# Editing a nanobody against flagellin N-methylase

The target is flagellin N-methylase from Sedimentisphaera.

Target sequence: MTDKRKVLEEVVKVYASIERRLSSENIPPCRQCGSCCNFARFGHRLYVSTPEIMYFRHYVPAKTELVNGKCPYLKDSKCSVHKYRFAGCRVFNCMMSEELQSEISEFAVKRFREICDKHGLDYQYIDLEQALQSDIH

Starting nanobody, numbered sequentially along the chain: QVQLVESGGGLVQPRGSLRLSCAASGFISDLLLMSWYRQAPGKEREMVSTIYVDYDLTNYSDSVKGRFTISRDNAKNTVYLHMNSLKPEDTAVYYCNALYSGQEPWGQGTQVTVSS

The predicted pose of the binder on its target:
Amino acid sequence: MTDKRKVLEEVVKVYASIERRLSSENIPPCRQCGSCCNFARFGHRLYVSTPEIMYFRHYVPAKTELVNGKCPYLKDSKCSVHKYRFAGCRVFNCMMSEELQSEISEFAVKRFREICDKHGLDYQYIDLEQALQSDIH
Amino acid sequence: QVQLVESGGGLVQPRGSLRLSCAASGFISDLLLMSWYRQAPGKEREMVSTIYVDYDLTNYSDSVKGRFTISRDNAKNTVYLHMNSLKPEDTAVYYCNALYSGQEPWGQGTQVTVSS
């Protein structure tokens, strides 16, 4: 019995693990200022994996694209899909050291690859622009 | 800051039932999960049950599977722990906690005592 629901349940468990790690490190909560979502201005790229895209599409099904190099979900300087953020969005925190960001990112990538292996999913790790236009669901 | 308040603890006979409630103050936009933990005298705090807000996914420790049920009432910002077939070893202070946006607030706890 492999189904989409079981994959999404495992994704939310990975997100919970990330958030608990942030709590244990006493990282202040994301201020939702929107600065990191301006990819063109900051030269930043967000990469997302197959399970993350599946989870996101479940709640935000419409395809879209970047708007002037910005995440299309940046509305009035805030993330309009904050609850469904990809792992990278949760890990990128202006109050966090690069070392911690890298550690948590490696954890997340490993867990999402394991989810794909367990459920026979084709693992992809693509940038957000590709993901927003992708048929992964 | 979100505050959690547990209630519903008390003294109960073996094989009895009890319902604990955990009310969260205010609206939690990024709530991922709520959990019940317990701490018996002389023991470390242990997870009892977790409910993830998406899919009503639930998880239970082996010691309570089949006896306890966690549920959530979105309209009341409240999580419940329905405890059935209670045993003296379930005696503990029960704590509610929530996880959202890198925050993990805890309630003050409610005492459950199962007479031997």

All structures and effects described here come from a prediction model, not from measurement, and may not reflect real binding.

1. The starting design is the first reference. In its CDR2, Y55 lies against target L8, E9, Y55 and Y59, and hydrogen-bonds to Y59 and, through its backbone, to R5. What does Y55V do? Predicted binding is stronger, and this mutant becomes the reference. Valine gives up the target tyrosines but keeps L8, E9 and the R5 bond, and reaches V12. Binder D54 also gains a backbone hydrogen bond to target Y59. A compact hydrophobic group probably fits this helical surface more closely.

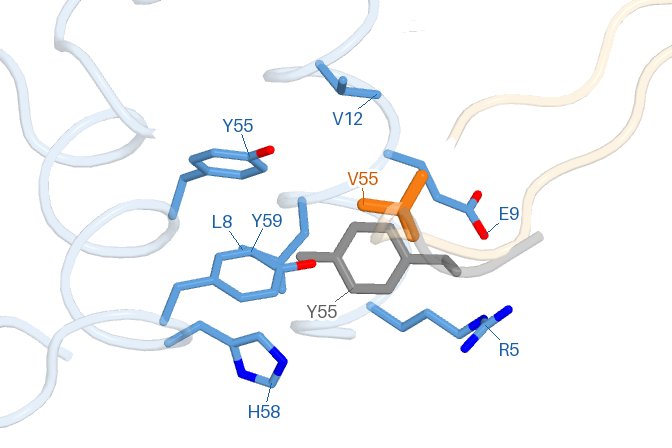
Y55V near target R5, L8, E9, V12, Y55 and Y59, with the old side chain gray, the new one orange and target residues blue. Here and below, any dashes link polar atoms that lie close in one sampled model; the text goes by what most predictions agree on, which may be fewer bonds.

2. Binder L33 in CDR1 only grazes target A16 and R20, while V55 rests on L8, E9 and V12. How does L33F with V55E fare? The calculation strongly disfavors it and cannot place the nanobody reliably. Glutamate would bring charge to a hydrophobic patch beside the acidic E9, and phenylalanine may be too bulky, but their effects cannot be separated.

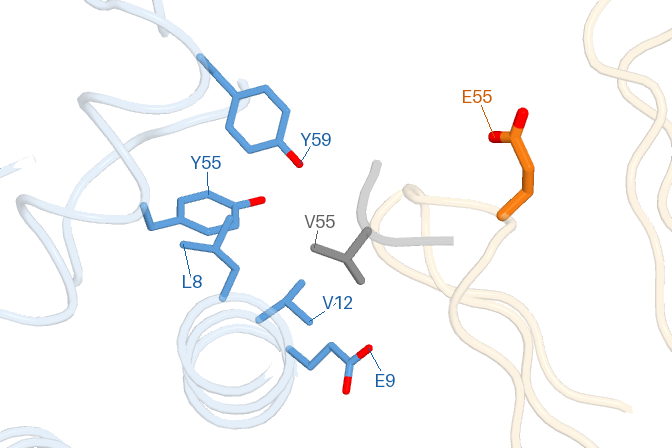
V55E, laid onto the reference pose, near target L8, E9 and V12.

3. In CDR3, Q103 leans on P29 in a target loop. What follows from Q103R? Predicted affinity is about the same, and the reference stays. Arginine still touches P29, and binder E104 adds contact with target R20. Either side chain can presumably offer its aliphatic stem to the proline.

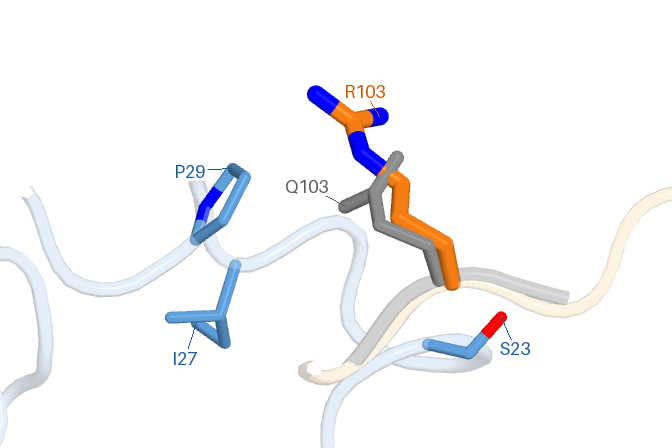
Q103R near target S23, I27 and P29.

4. D30 in CDR1 sits against target H82, hydrogen-bonding to it and to the backbone of K83. How does D30G compare? Predicted binding is weaker, so the edit is dropped. Glycine merely brushes K83. The loss of the carboxylate's bonds to this loop is the likely cost.

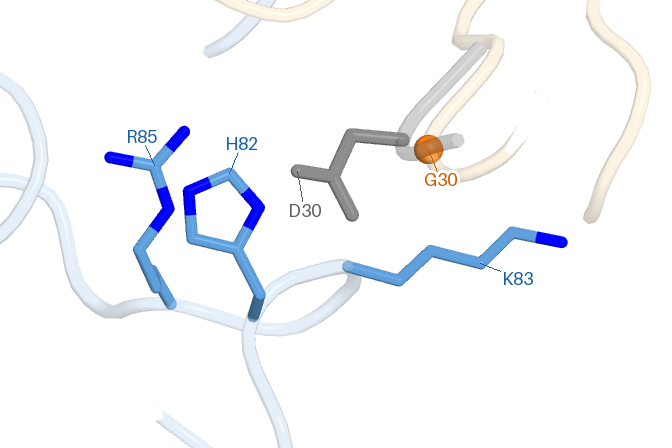
D30G near target H82, K83 and R85.

5. Binder L32 in CDR1 contacts target E19, and N59 in CDR2 lightly touches K13. What happens with L32Y and N59K? Predicted affinity is much lower, and neither edit is kept. Tyrosine hydrogen-bonds to target E19, R85 and R90, but the new lysine finds no steady partner, and binder D54 loses its packing against target Y59. The larger ring may shift the nanobody, or the lysine may repel K13. Either way, added hydrogen bonds do not guarantee a better prediction.

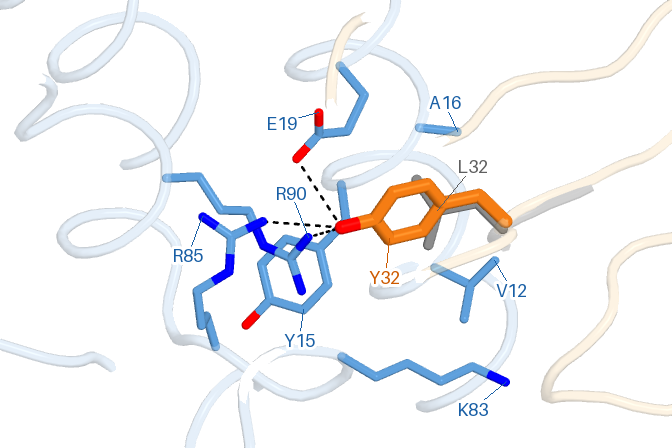
L32Y near target Y15, E19, R85 and R90.

6. D54 in CDR2 forms a salt bridge with target K83 and meets Y59 through packing and a backbone hydrogen bond. What is the effect of D54W? The mutant is heavily disfavored by the calculation and set aside. Tryptophan retains only contact with K83. Binder L32 also loses target E19, and binder V55 loses E9 and V12, suggesting that the large ring pushes its neighbors off the helix.

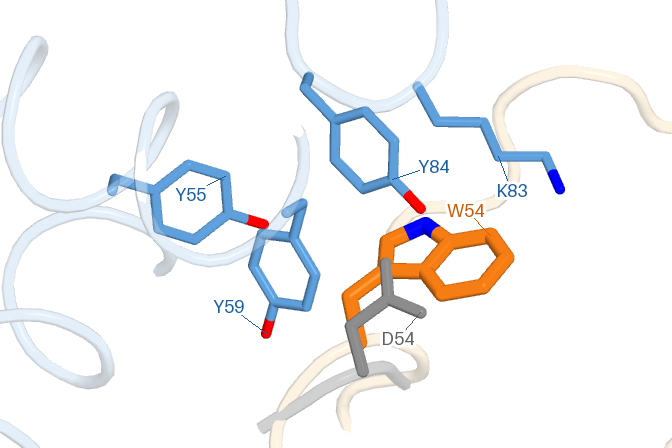
D54W near target Y55, Y59, K83 and Y84.

7. Y52 in CDR2 covers V12 and K13 on the target's first helix. How does Y52E turn out? Predicted binding is far weaker, and the reference stands. No dependable binding mode emerges. Although glutamate could in principle pair with K13, it probably cannot replace the ring's cover over the nonpolar V12.

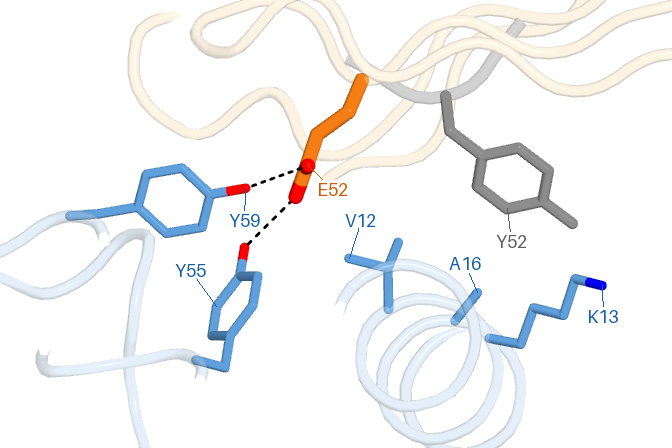
Y52E near target V12, K13 and A16.

8. Binder D54 contacts target Y59 and forms a salt bridge with K83, while E104 in CDR3 forms one with R20. What do D54V and E104Q do together? The calculation favors the pair, and this mutant, which retains Y55V, becomes the reference. Valine nestles among target Y59, K83 and Y84, and glutamine hydrogen-bonds to R20. Neither salt bridge is therefore essential to the prediction. Valine may supply nonpolar contact without tryptophan's bulk, but neither edit can be credited alone.

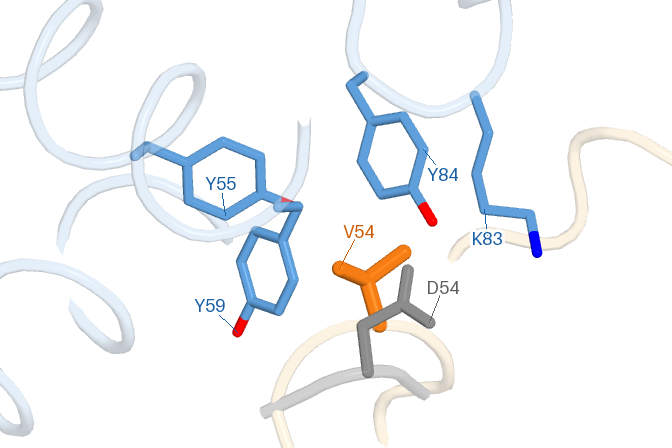
D54V near target Y55, Y59, K83 and Y84.

9. In CDR3, L99 lies across target A16, E19 and R20, and the backbone of G102 hydrogen-bonds to E19 and to the backbone of S23. What comes of L99S with G102F? Predicted affinity is far lower, the placement is uncertain, and both edits are discarded. Serine would remove hydrophobic contact, while phenylalanine could crowd a close backbone approach. Either might be enough.

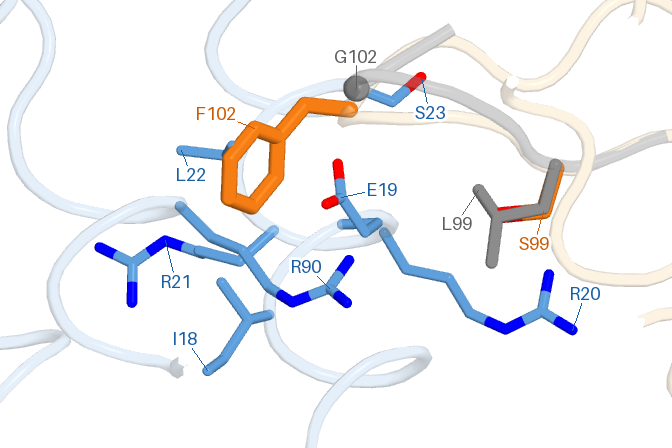
G102F and L99S, laid onto the reference pose, near target E19, R20 and S23.

10. Binder L99 again starts against target A16, E19 and R20. What about L99Y alone? The calculation strongly disfavors it, leaving the reference unchanged. The model settles on no clear complex. The space over the small A16 may suit a branched aliphatic group better than a long, rigid ring.

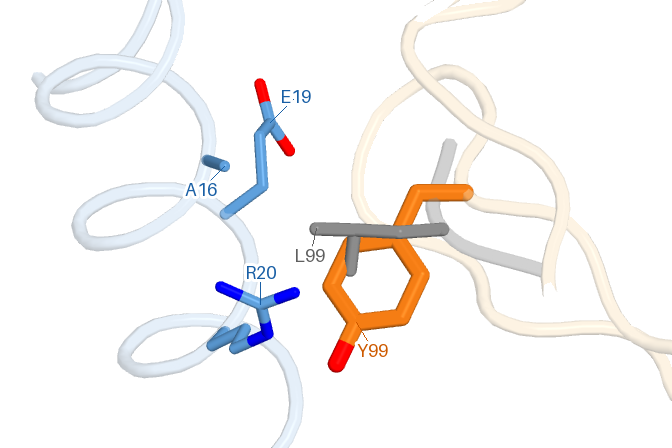
L99Y near target A16, E19 and R20.

11. L57 in CDR2 rests against target E9. How does its isomer perform in L57I? Predicted binding is weaker, so leucine stays. Isoleucine still touches E9, and the contacts do not explain the difference.

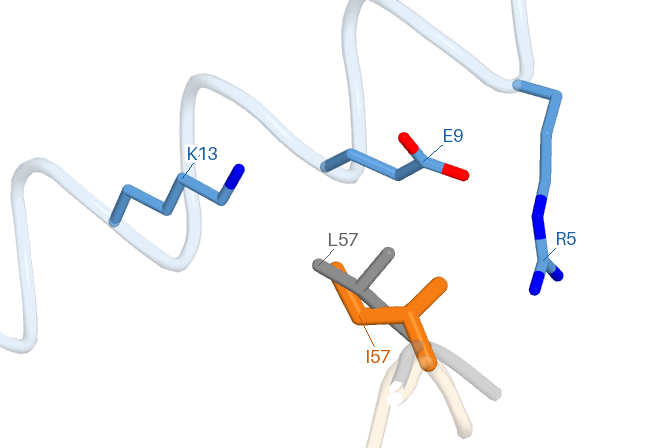
L57I near target R5, E9 and K13.

12. Binder D30 bonds to target H82 and K83, and L33 sits at the edge of A16 and R20. What results from D30Q with L33W? This mutant has much lower predicted affinity and is not kept. Its position on the target is unresolved. Glutamine may disturb the loop bonds, and tryptophan may crowd the helix. Both mutants with an aromatic residue at binder position 33 fare badly, but each carries another edit.

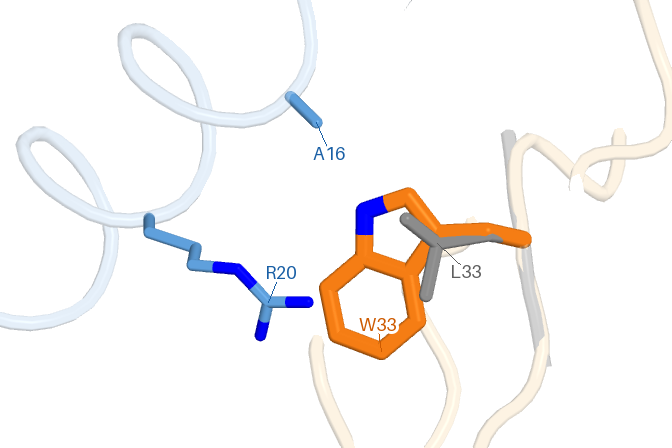
L33W, laid onto the reference pose, near target A16 and R20.

13. Binder Y52 covers target V12 and K13, while S101 in CDR3 skims E19, P29, C30, H82 and R85. Where do Y52F and S101Y lead? Predicted binding is much weaker, with no trustworthy pose, and the reference remains. Phenylalanine preserves the ring, so crowding by tyrosine at the enclosed position 101 is a plausible cause. A role for the lost Y52 hydroxyl cannot be excluded.

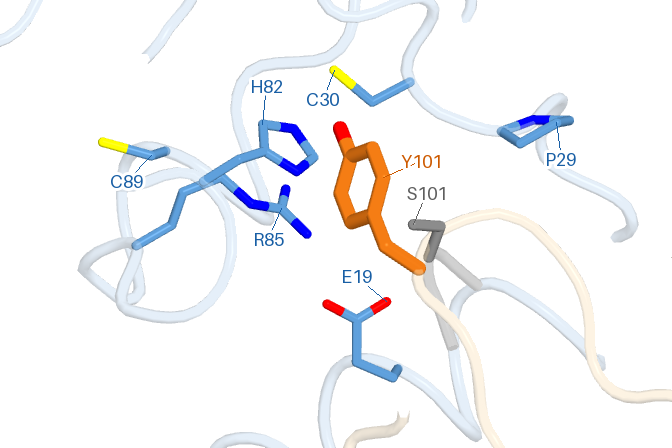
S101Y, laid onto the reference pose, near target E19, P29, C30, H82 and R85.

14. D56 in CDR2 hydrogen-bonds through its backbone to target R5. What does D56E change? Predicted affinity is essentially level, and aspartate is retained. Glutamate makes only slight contact with R5, which suggests that the bond contributes little.

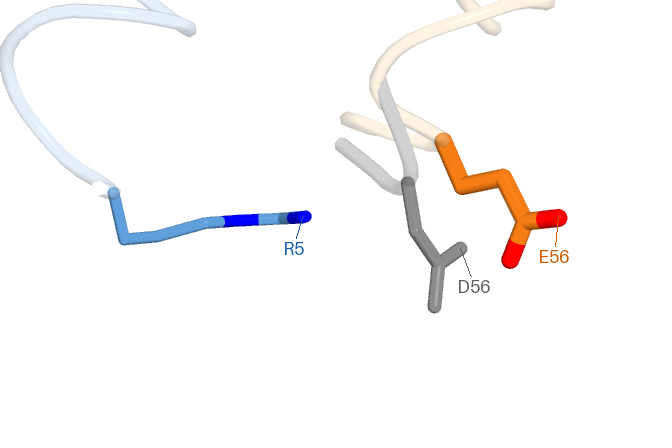
D56E near target R5.

15. Binder L99 spans target A16, E19 and R20. How does L99R fare? It is strongly disfavored by the calculation, and the reference holds. The model offers no reliable arrangement. Arginine could pair with E19, but would also put positive charge beside R20 and replace a compact hydrophobic group, which probably outweighs any attraction.

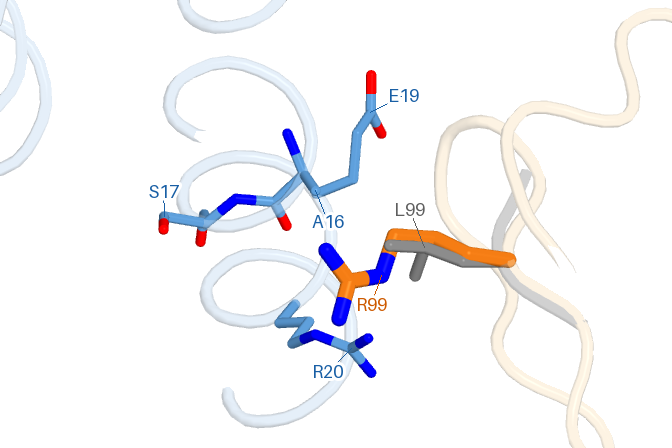
L99R, laid onto the reference pose, near target A16, E19 and R20.

The best design overall is mutant 8, carrying D54V, Y55V and E104Q. Its predicted binding is much stronger than that of the starting design, and the modelled interface is moderately confident.

Final sequence: QVQLVESGGGLVQPRGSLRLSCAASGFISDLLLMSWYRQAPGKEREMVSTIYVVVDLTNYSDSVKGRFTISRDNAKNTVYLHMNSLKPEDTAVYYCNALYSGQQPWGQGTQVTVSS

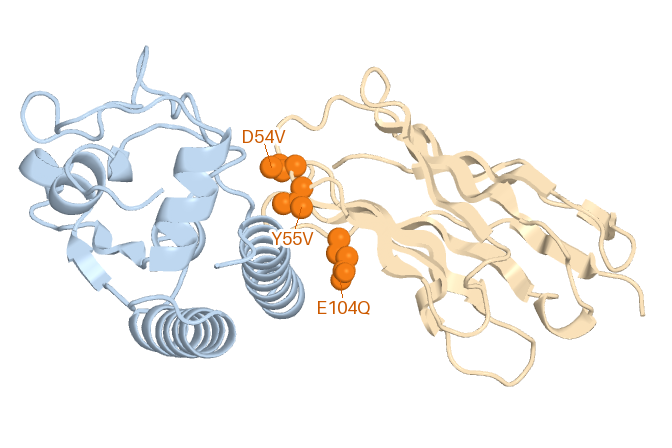
The final complex, with the target pale blue, the binder pale orange and side chains that differ from the start as orange spheres.

The predictions favor a binder that lays well-fitted hydrophobic side chains along the target's first helix: V55 against target L8, E9 and V12, L57 against E9, Y52 over V12 and K13, L32 against Y15, A16 and E19, and L99 across A16, E19 and R20. At the neighboring loop, they favor binder D30 for its hydrogen bonds to target H82 and K83. Binder V54 among target Y59, K83 and Y84 and Q104 beside target R20 are supported as a pair. Binder S101 and G102 are probably best left small, though they are edited only in combinations. Binder positions 56 and 103 tolerate the substitutions tried.

The changes the predictions argue against are tryptophan at binder position 54, tyrosine or arginine at 99, glutamate at 52, glycine at 30 and even isoleucine at 57. With less certainty, they also discourage aromatic bulk at 32 and 33 and negative charge at 55.